The target is cancer/testis antigen 55-like, a protein from Euarchontoglires, and the binder is a 63-residue helical miniprotein.

Target sequence: MSSVQDGCALECSQGTERSAVVTDTEHRAGRRRDGSSTRMLTEVEPFSHPFDCNGLSGLRTRLLISCVTAVTSDAVYISNDTYFSMDIVSEGFVPYKGDWIQVEYSTQPGTSNIIAHSLKPTNCSHIDEVYISNMHGSQGVIDDAIFFTLDSLKLPPGYVPQLHDLVDVVIVESAQSCYTWRAVSMTPVQMSQ

Starting binder: SRERVRRLEREMMRIRREVRYLLLKMLNEGFSEEEARAYRYWRRRRREVLPQLQEARRRYAQQ

The target's site is mostly strand, including I127, E129, Y131, A145, H164, I171 and W181, with D143 and D144 in a loop. All structures and binding effects here are computed, not measured. Each round alters the current lead, initially the starting binder, whose positions 11 to 29 lie in helix 1 and 39 to 54 in helix 2.

## Round 1

Problem: What follows from L to E at position 24, R to A at 46 and L to W at 50? Binder L24 touches target A145, R46 pairs with target D143, and R46 and L50 contact target Y131, with L50 also reaching H164.

Solution: Predicted binding is greatly reduced, with no reliable pose. Lost nonpolar packing may contribute, but no substitution is isolated.

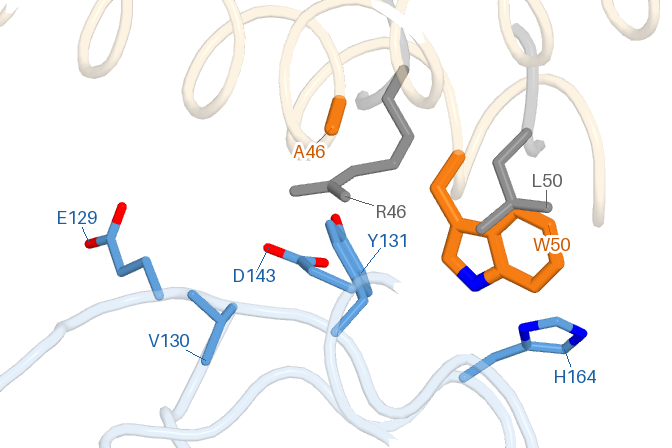
Substitutions at 46 and 50 near target Y131, D143 and H164, with old side chains gray, new ones orange and target residues blue. Throughout, dashed lines are the polar contacts of just the one model drawn; the text goes by what most predictions agree on, which may be fewer bonds.

## Round 2

Problem: Binder V19 rests against target D143, which pairs with binder R46. What about V to Y at position 19 and R to N at 46?

Solution: The predicted loss is large, and no placement is convincing. Tyrosine may crowd the loop, or asparagine may cover target Y131 poorly.

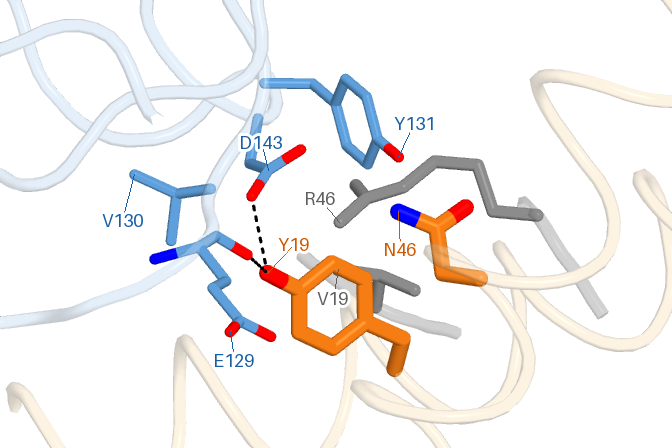
Substitutions at 19 and 46 near target Y131 and D143.

## Round 3

Problem: Consider V to I at position 19, beside target D143, and Y to R at 39, which grazes target I127 and V130. What happens?

Solution: Predicted binding is essentially unchanged, so the lead stays. Binder I19 keeps valine's contact and R39 remains peripheral. Binder R46 trades its D143 salt bridge for a hydrogen bond to target H164, suggesting that bridge is replaceable.

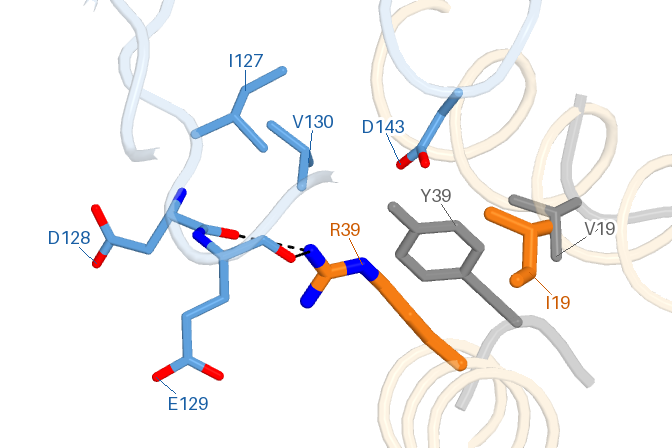
Substitutions at 19 and 39 near target D143, I127 and V130.

## Round 4

Problem: Binder L27 nestles against target I127, I171 and W181, while R46 and L50 flank target Y131. How do L to Q at position 27, R to Y at 46 and L to M at 50 fare?

Solution: The variant is a far poorer predicted binder, lacking a dependable pose. Polar glutamine on a hydrophobic patch is one plausible cause.

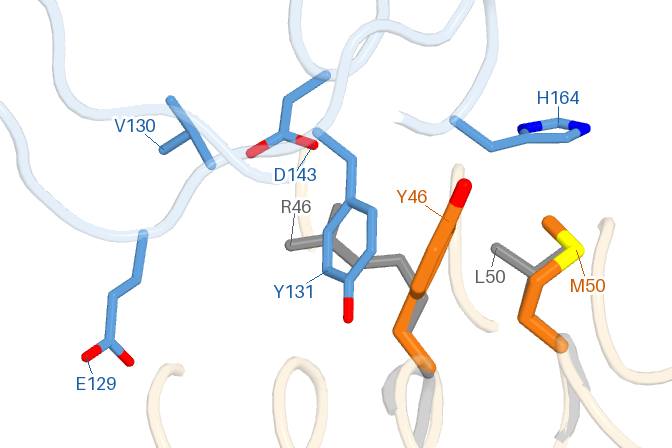
Substitutions at 46 and 50, overlaid on the earlier pose near target Y131 and H164.

## Round 5

Problem: Binder L23 and L27 share target I127. What comes of L to F at position 23 and L to Y at 27?

Solution: The modelled interaction gets much weaker. Yet F23 reaches further, to target A145, I146, I171 and W181, and Y27 hydrogen-bonds to target S125. Position 27 loses I171 and binder V19 leaves D143, so the rings may be too bulky together.

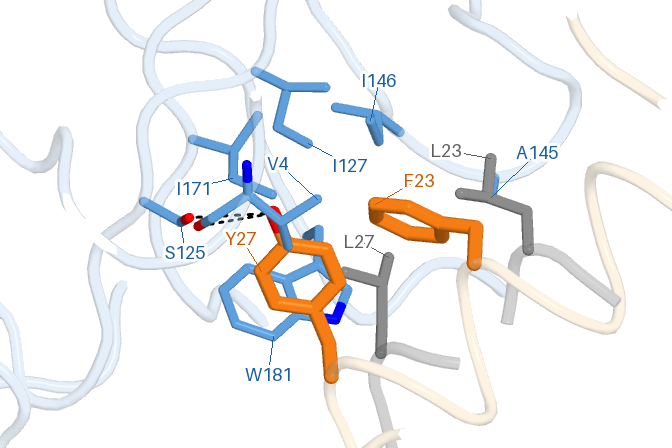
Substitutions at 23 and 27 near target S125, I127, I171 and W181.

## Round 6

Problem: Binder R16 forms a salt bridge with target D144, and R20 hydrogen-bonds to that residue's backbone. What do R to N at position 16 and R to E at 20 do?

Solution: The pair is predicted to be deleterious. The binder shifts, N16 meets target Y131, and E20 sits near target D143 and D144. Like charges probably repel where opposite ones attracted.

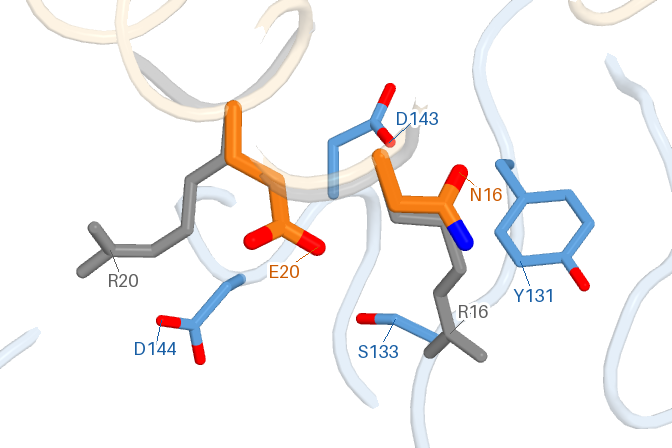
Substitutions at 16 and 20 near target D143 and D144, with the old binder overlaid on the new pose.

## Round 7

Problem: Binder R43 hydrogen-bonds to the backbone of target D128 and E129, and Q54 skims target H164. What about R to K at position 43 and Q to L at 54?

Solution: Predicted binding is improved, and this becomes the current lead. K43 keeps the backbone bonds and also lies against E129, while L54 packs on H164. Either closer fit could explain the gain.

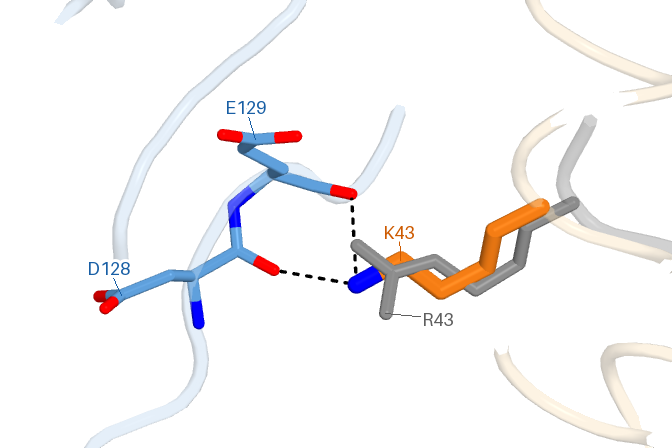
R to K at position 43 beside target D128 and E129.

## Round 8

Problem: Binder E11 and M12 make no lasting target contact; R46 engages target Y131, D143 and the E129 backbone. How do E to Q at position 11, M to N at 12 and R to H at 46 fare?

Solution: This is a better predicted binder and the new lead. H46 keeps only Y131, which binder R47 now also touches, while Q11 and N12 stay uninvolved. A compact ring may suit the tyrosine, though the credit cannot be divided.

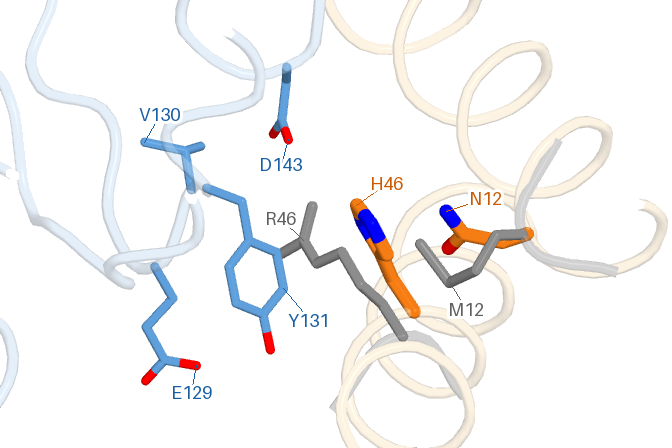
Substitutions at 12 and 46, with target E129, Y131 and D143.

## Round 9

Problem: Binder L24 touches target A145, and R47 pairs with target E129 while contacting Y131. What follows from L to M at position 24 and R to K at 47?

Solution: The pair is predicted to be neutral and is not kept. M24 and K47 preserve those contacts, presumably because each retains its predecessor's chemistry.

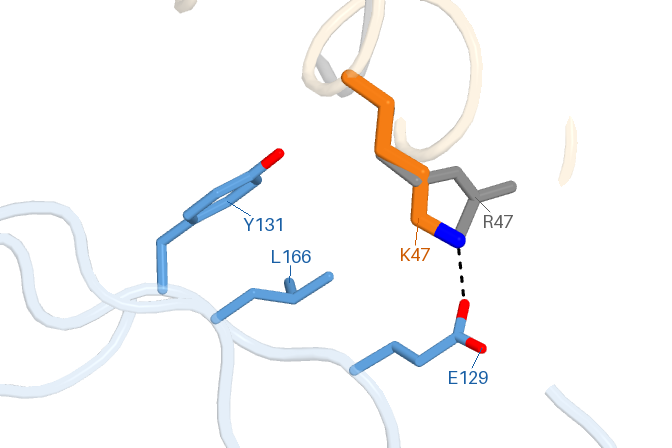
R to K at position 47 beside target E129 and Y131.

## Round 10

Problem: Binder N28 brushes target W181, and L50 spans target Y131 and H164. What about N to S at position 28 and L to W at 50?

Solution: A large predicted loss results. S28 makes no stable contact, and W50 keeps H164 but loses Y131. Tryptophan may fit poorly here, despite a new salt bridge between binder K43 and target D143.

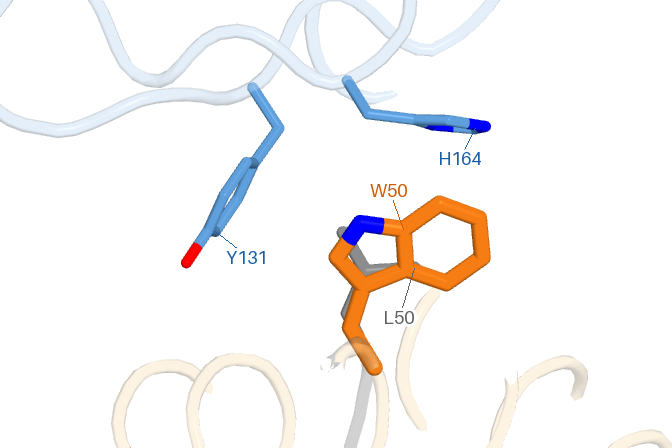
L to W at position 50 beside target Y131 and H164.

## Round 11

Problem: Binder R16 and R20 hold target D144, and L23 covers target I127. What comes of R to K at position 16, R to M at 20 and L to V at 23?

Solution: Predicted binding drops sharply. The pose moves, and although K16 keeps the salt bridge, M20 cannot make the backbone hydrogen bond. V23 only grazes I127, probably being too short.

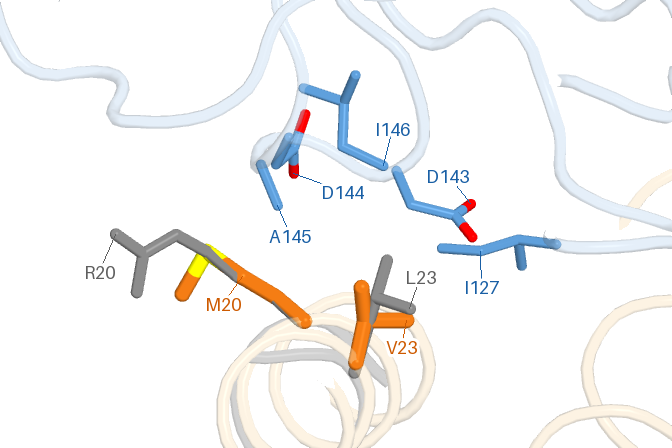
Substitutions at 20 and 23 near target I127 and D144.

## Round 12

Problem: Binder R16 pairs with target D144, and K43 bonds to the target's E129 backbone. How do R to Y at position 16 and K to L at 43 fare?

Solution: The modelled interaction is far weaker, with no trustworthy pose. Removing positive charges facing an acidic surface is a likely reason.

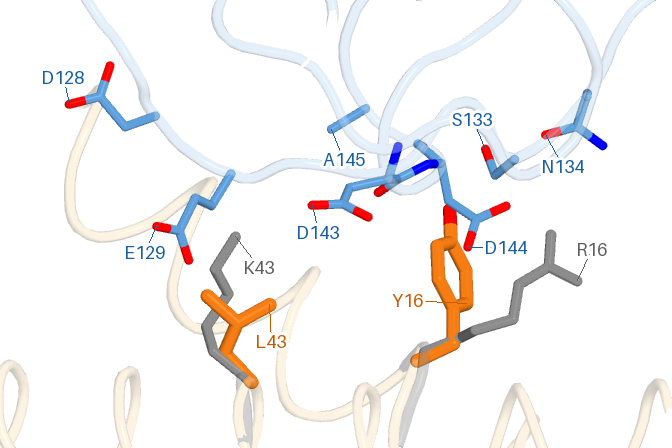
Substitutions at 16 and 43, overlaid on the earlier pose near target E129 and D144.

## Round 13

Problem: Binder N12 has no steady partner, H46 touches target Y131 and L54 touches target H164. What if starting residues return, with N to M at position 12, H to R at 46 and L to Q at 54?

Solution: Predicted binding is reduced. R46 regains target D143 and Q54 hydrogen-bonds to H164, but the pose shifts and binder R47 leaves Y131. Packing may matter more here than added polar bonds.

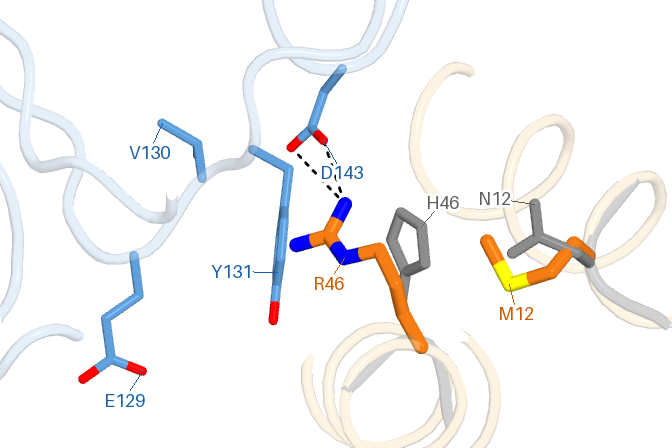
Substitutions at 12 and 46, with target Y131 and D143 and the old binder overlaid on the new pose.

## Round 14

Problem: Binder V19 contacts target D143, and L23 contacts target I127. What do V to R at position 19 and L to K at 23 do?

Solution: They are predicted to be strongly deleterious, leaving no credible pose. Despite the nearby acids, long charged side chains probably suit these packing positions badly.

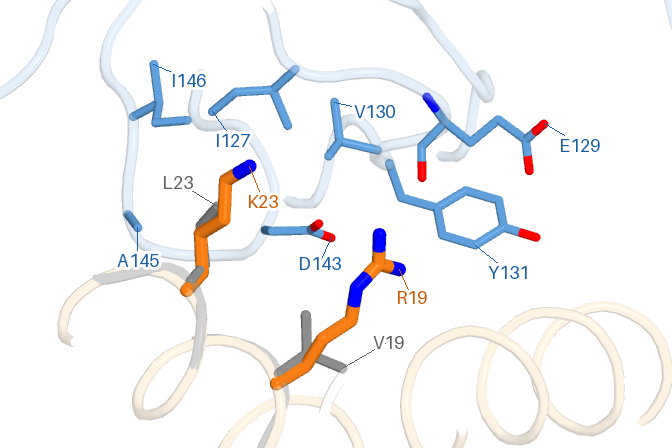
Substitutions at 19 and 23, overlaid on the earlier pose near target I127 and D143.

## Round 15

Problem: Binder V19 leans on target D143, while E29 has no regular target contact. What about V to P at position 19 and E to W at 29?

Solution: The result is a much poorer predicted binder. Neither new residue holds a target contact, and proline may distort helix 1.

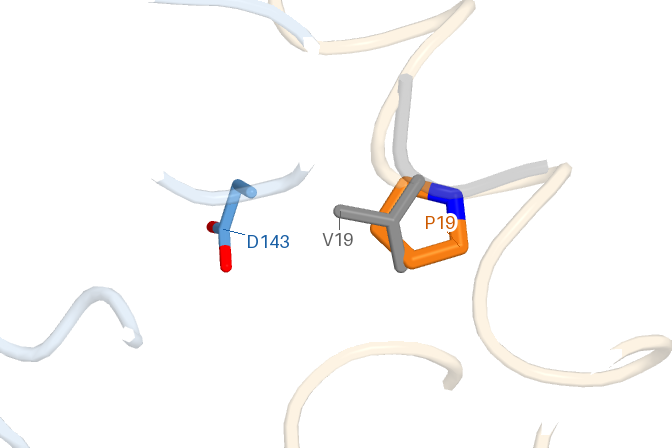
V to P at position 19 beside target D143.

## Round 16

Problem: Binder L27 sits on target I127, I171 and W181, and K43 bonds to the target's E129 backbone. What follows from L to M at position 27 and K to M at 43?

Solution: The predicted loss is large, and the pose is uncertain. Methionine stays hydrophobic at 27 but cannot replace lysine's hydrogen bond, making 43 the likelier cause.

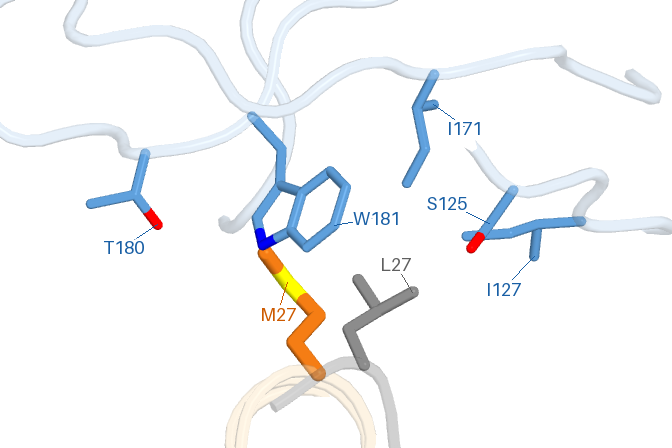
L to M at position 27, overlaid on the earlier pose near target I127, I171 and W181.

## Round 17

Problem: Binder R20 bonds to the target's D144 backbone, and N28 lightly touches target W181. How do R to N at position 20 and N to I at 28 fare?

Solution: Predicted binding is greatly reduced. N20 bonds to the backbone of both D143 and D144, while I28 has no steady contact. The contacts explain little, though lost positive charge may matter.

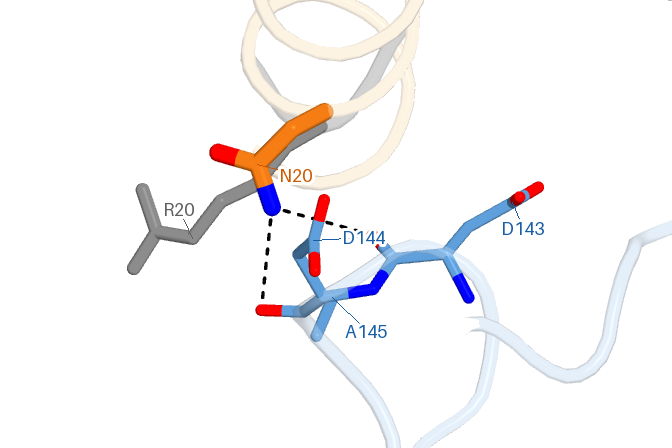
R to N at position 20 beside target D143 and D144.

## Round 18

Problem: Binder L27 covers the target's I127 patch, R47 pairs with target E129, and L50 spans target Y131 and H164. What about L to M at position 27, R to M at 47 and L to E at 50?

Solution: The modelled interaction gets weaker, and the binder shifts. M27 keeps its patch and E50 hydrogen-bonds to H164, but M47 loses the salt bridge. A more negative helix may suit this acidic site less well.

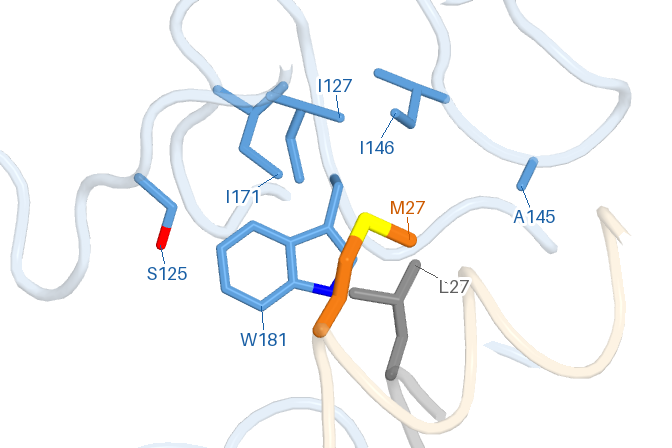
L to M at position 27 near target I127, I171 and W181.

## What the target wants

The best design comes from round 8 and is a far better predicted binder than the start. It carries Q11, N12, K43, H46 and L54.

Final binder: SRERVRRLERQNMRIRREVRYLLLKMLNEGFSEEEARAYRYWKRRHREVLPQLLEARRRYAQQ

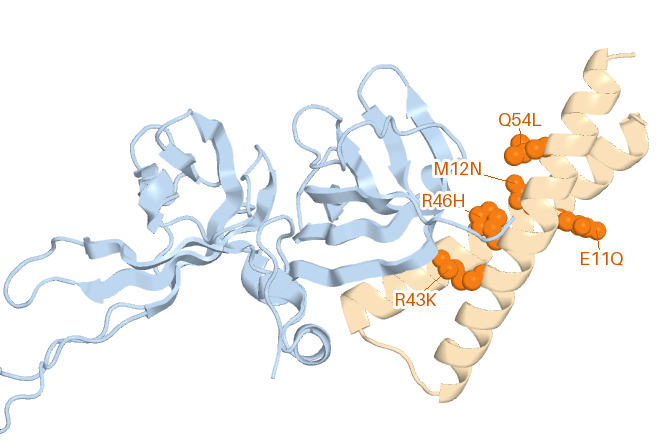
The final complex, with the target pale blue, the binder pale orange and changed side chains as orange spheres.

Substitutions came in groups, so single-position preferences are inferences. On binder helix 1, the predictions favor arginines at 16 and 20 for target D144, valine or isoleucine at 19 against D143, and leucines at 23 and 27 on the patch formed by I127, I171 and W181. Leucine or methionine at 24 covers target A145.

On helix 2, they favor lysine at 43 for the target's E129 backbone, arginine or lysine at 47 for its side chain, histidine at 46 against Y131, and leucines at 50, spanning Y131 and H164, and 54, on H164.

They disfavor removing positive charge at 16, 20, 43 or 47, placing acids near the target's acids, introducing proline into helix 1, and replacing the leucines at 23, 27 and 50 with aromatic or polar residues. Extra contacts alone do not ensure a predicted gain.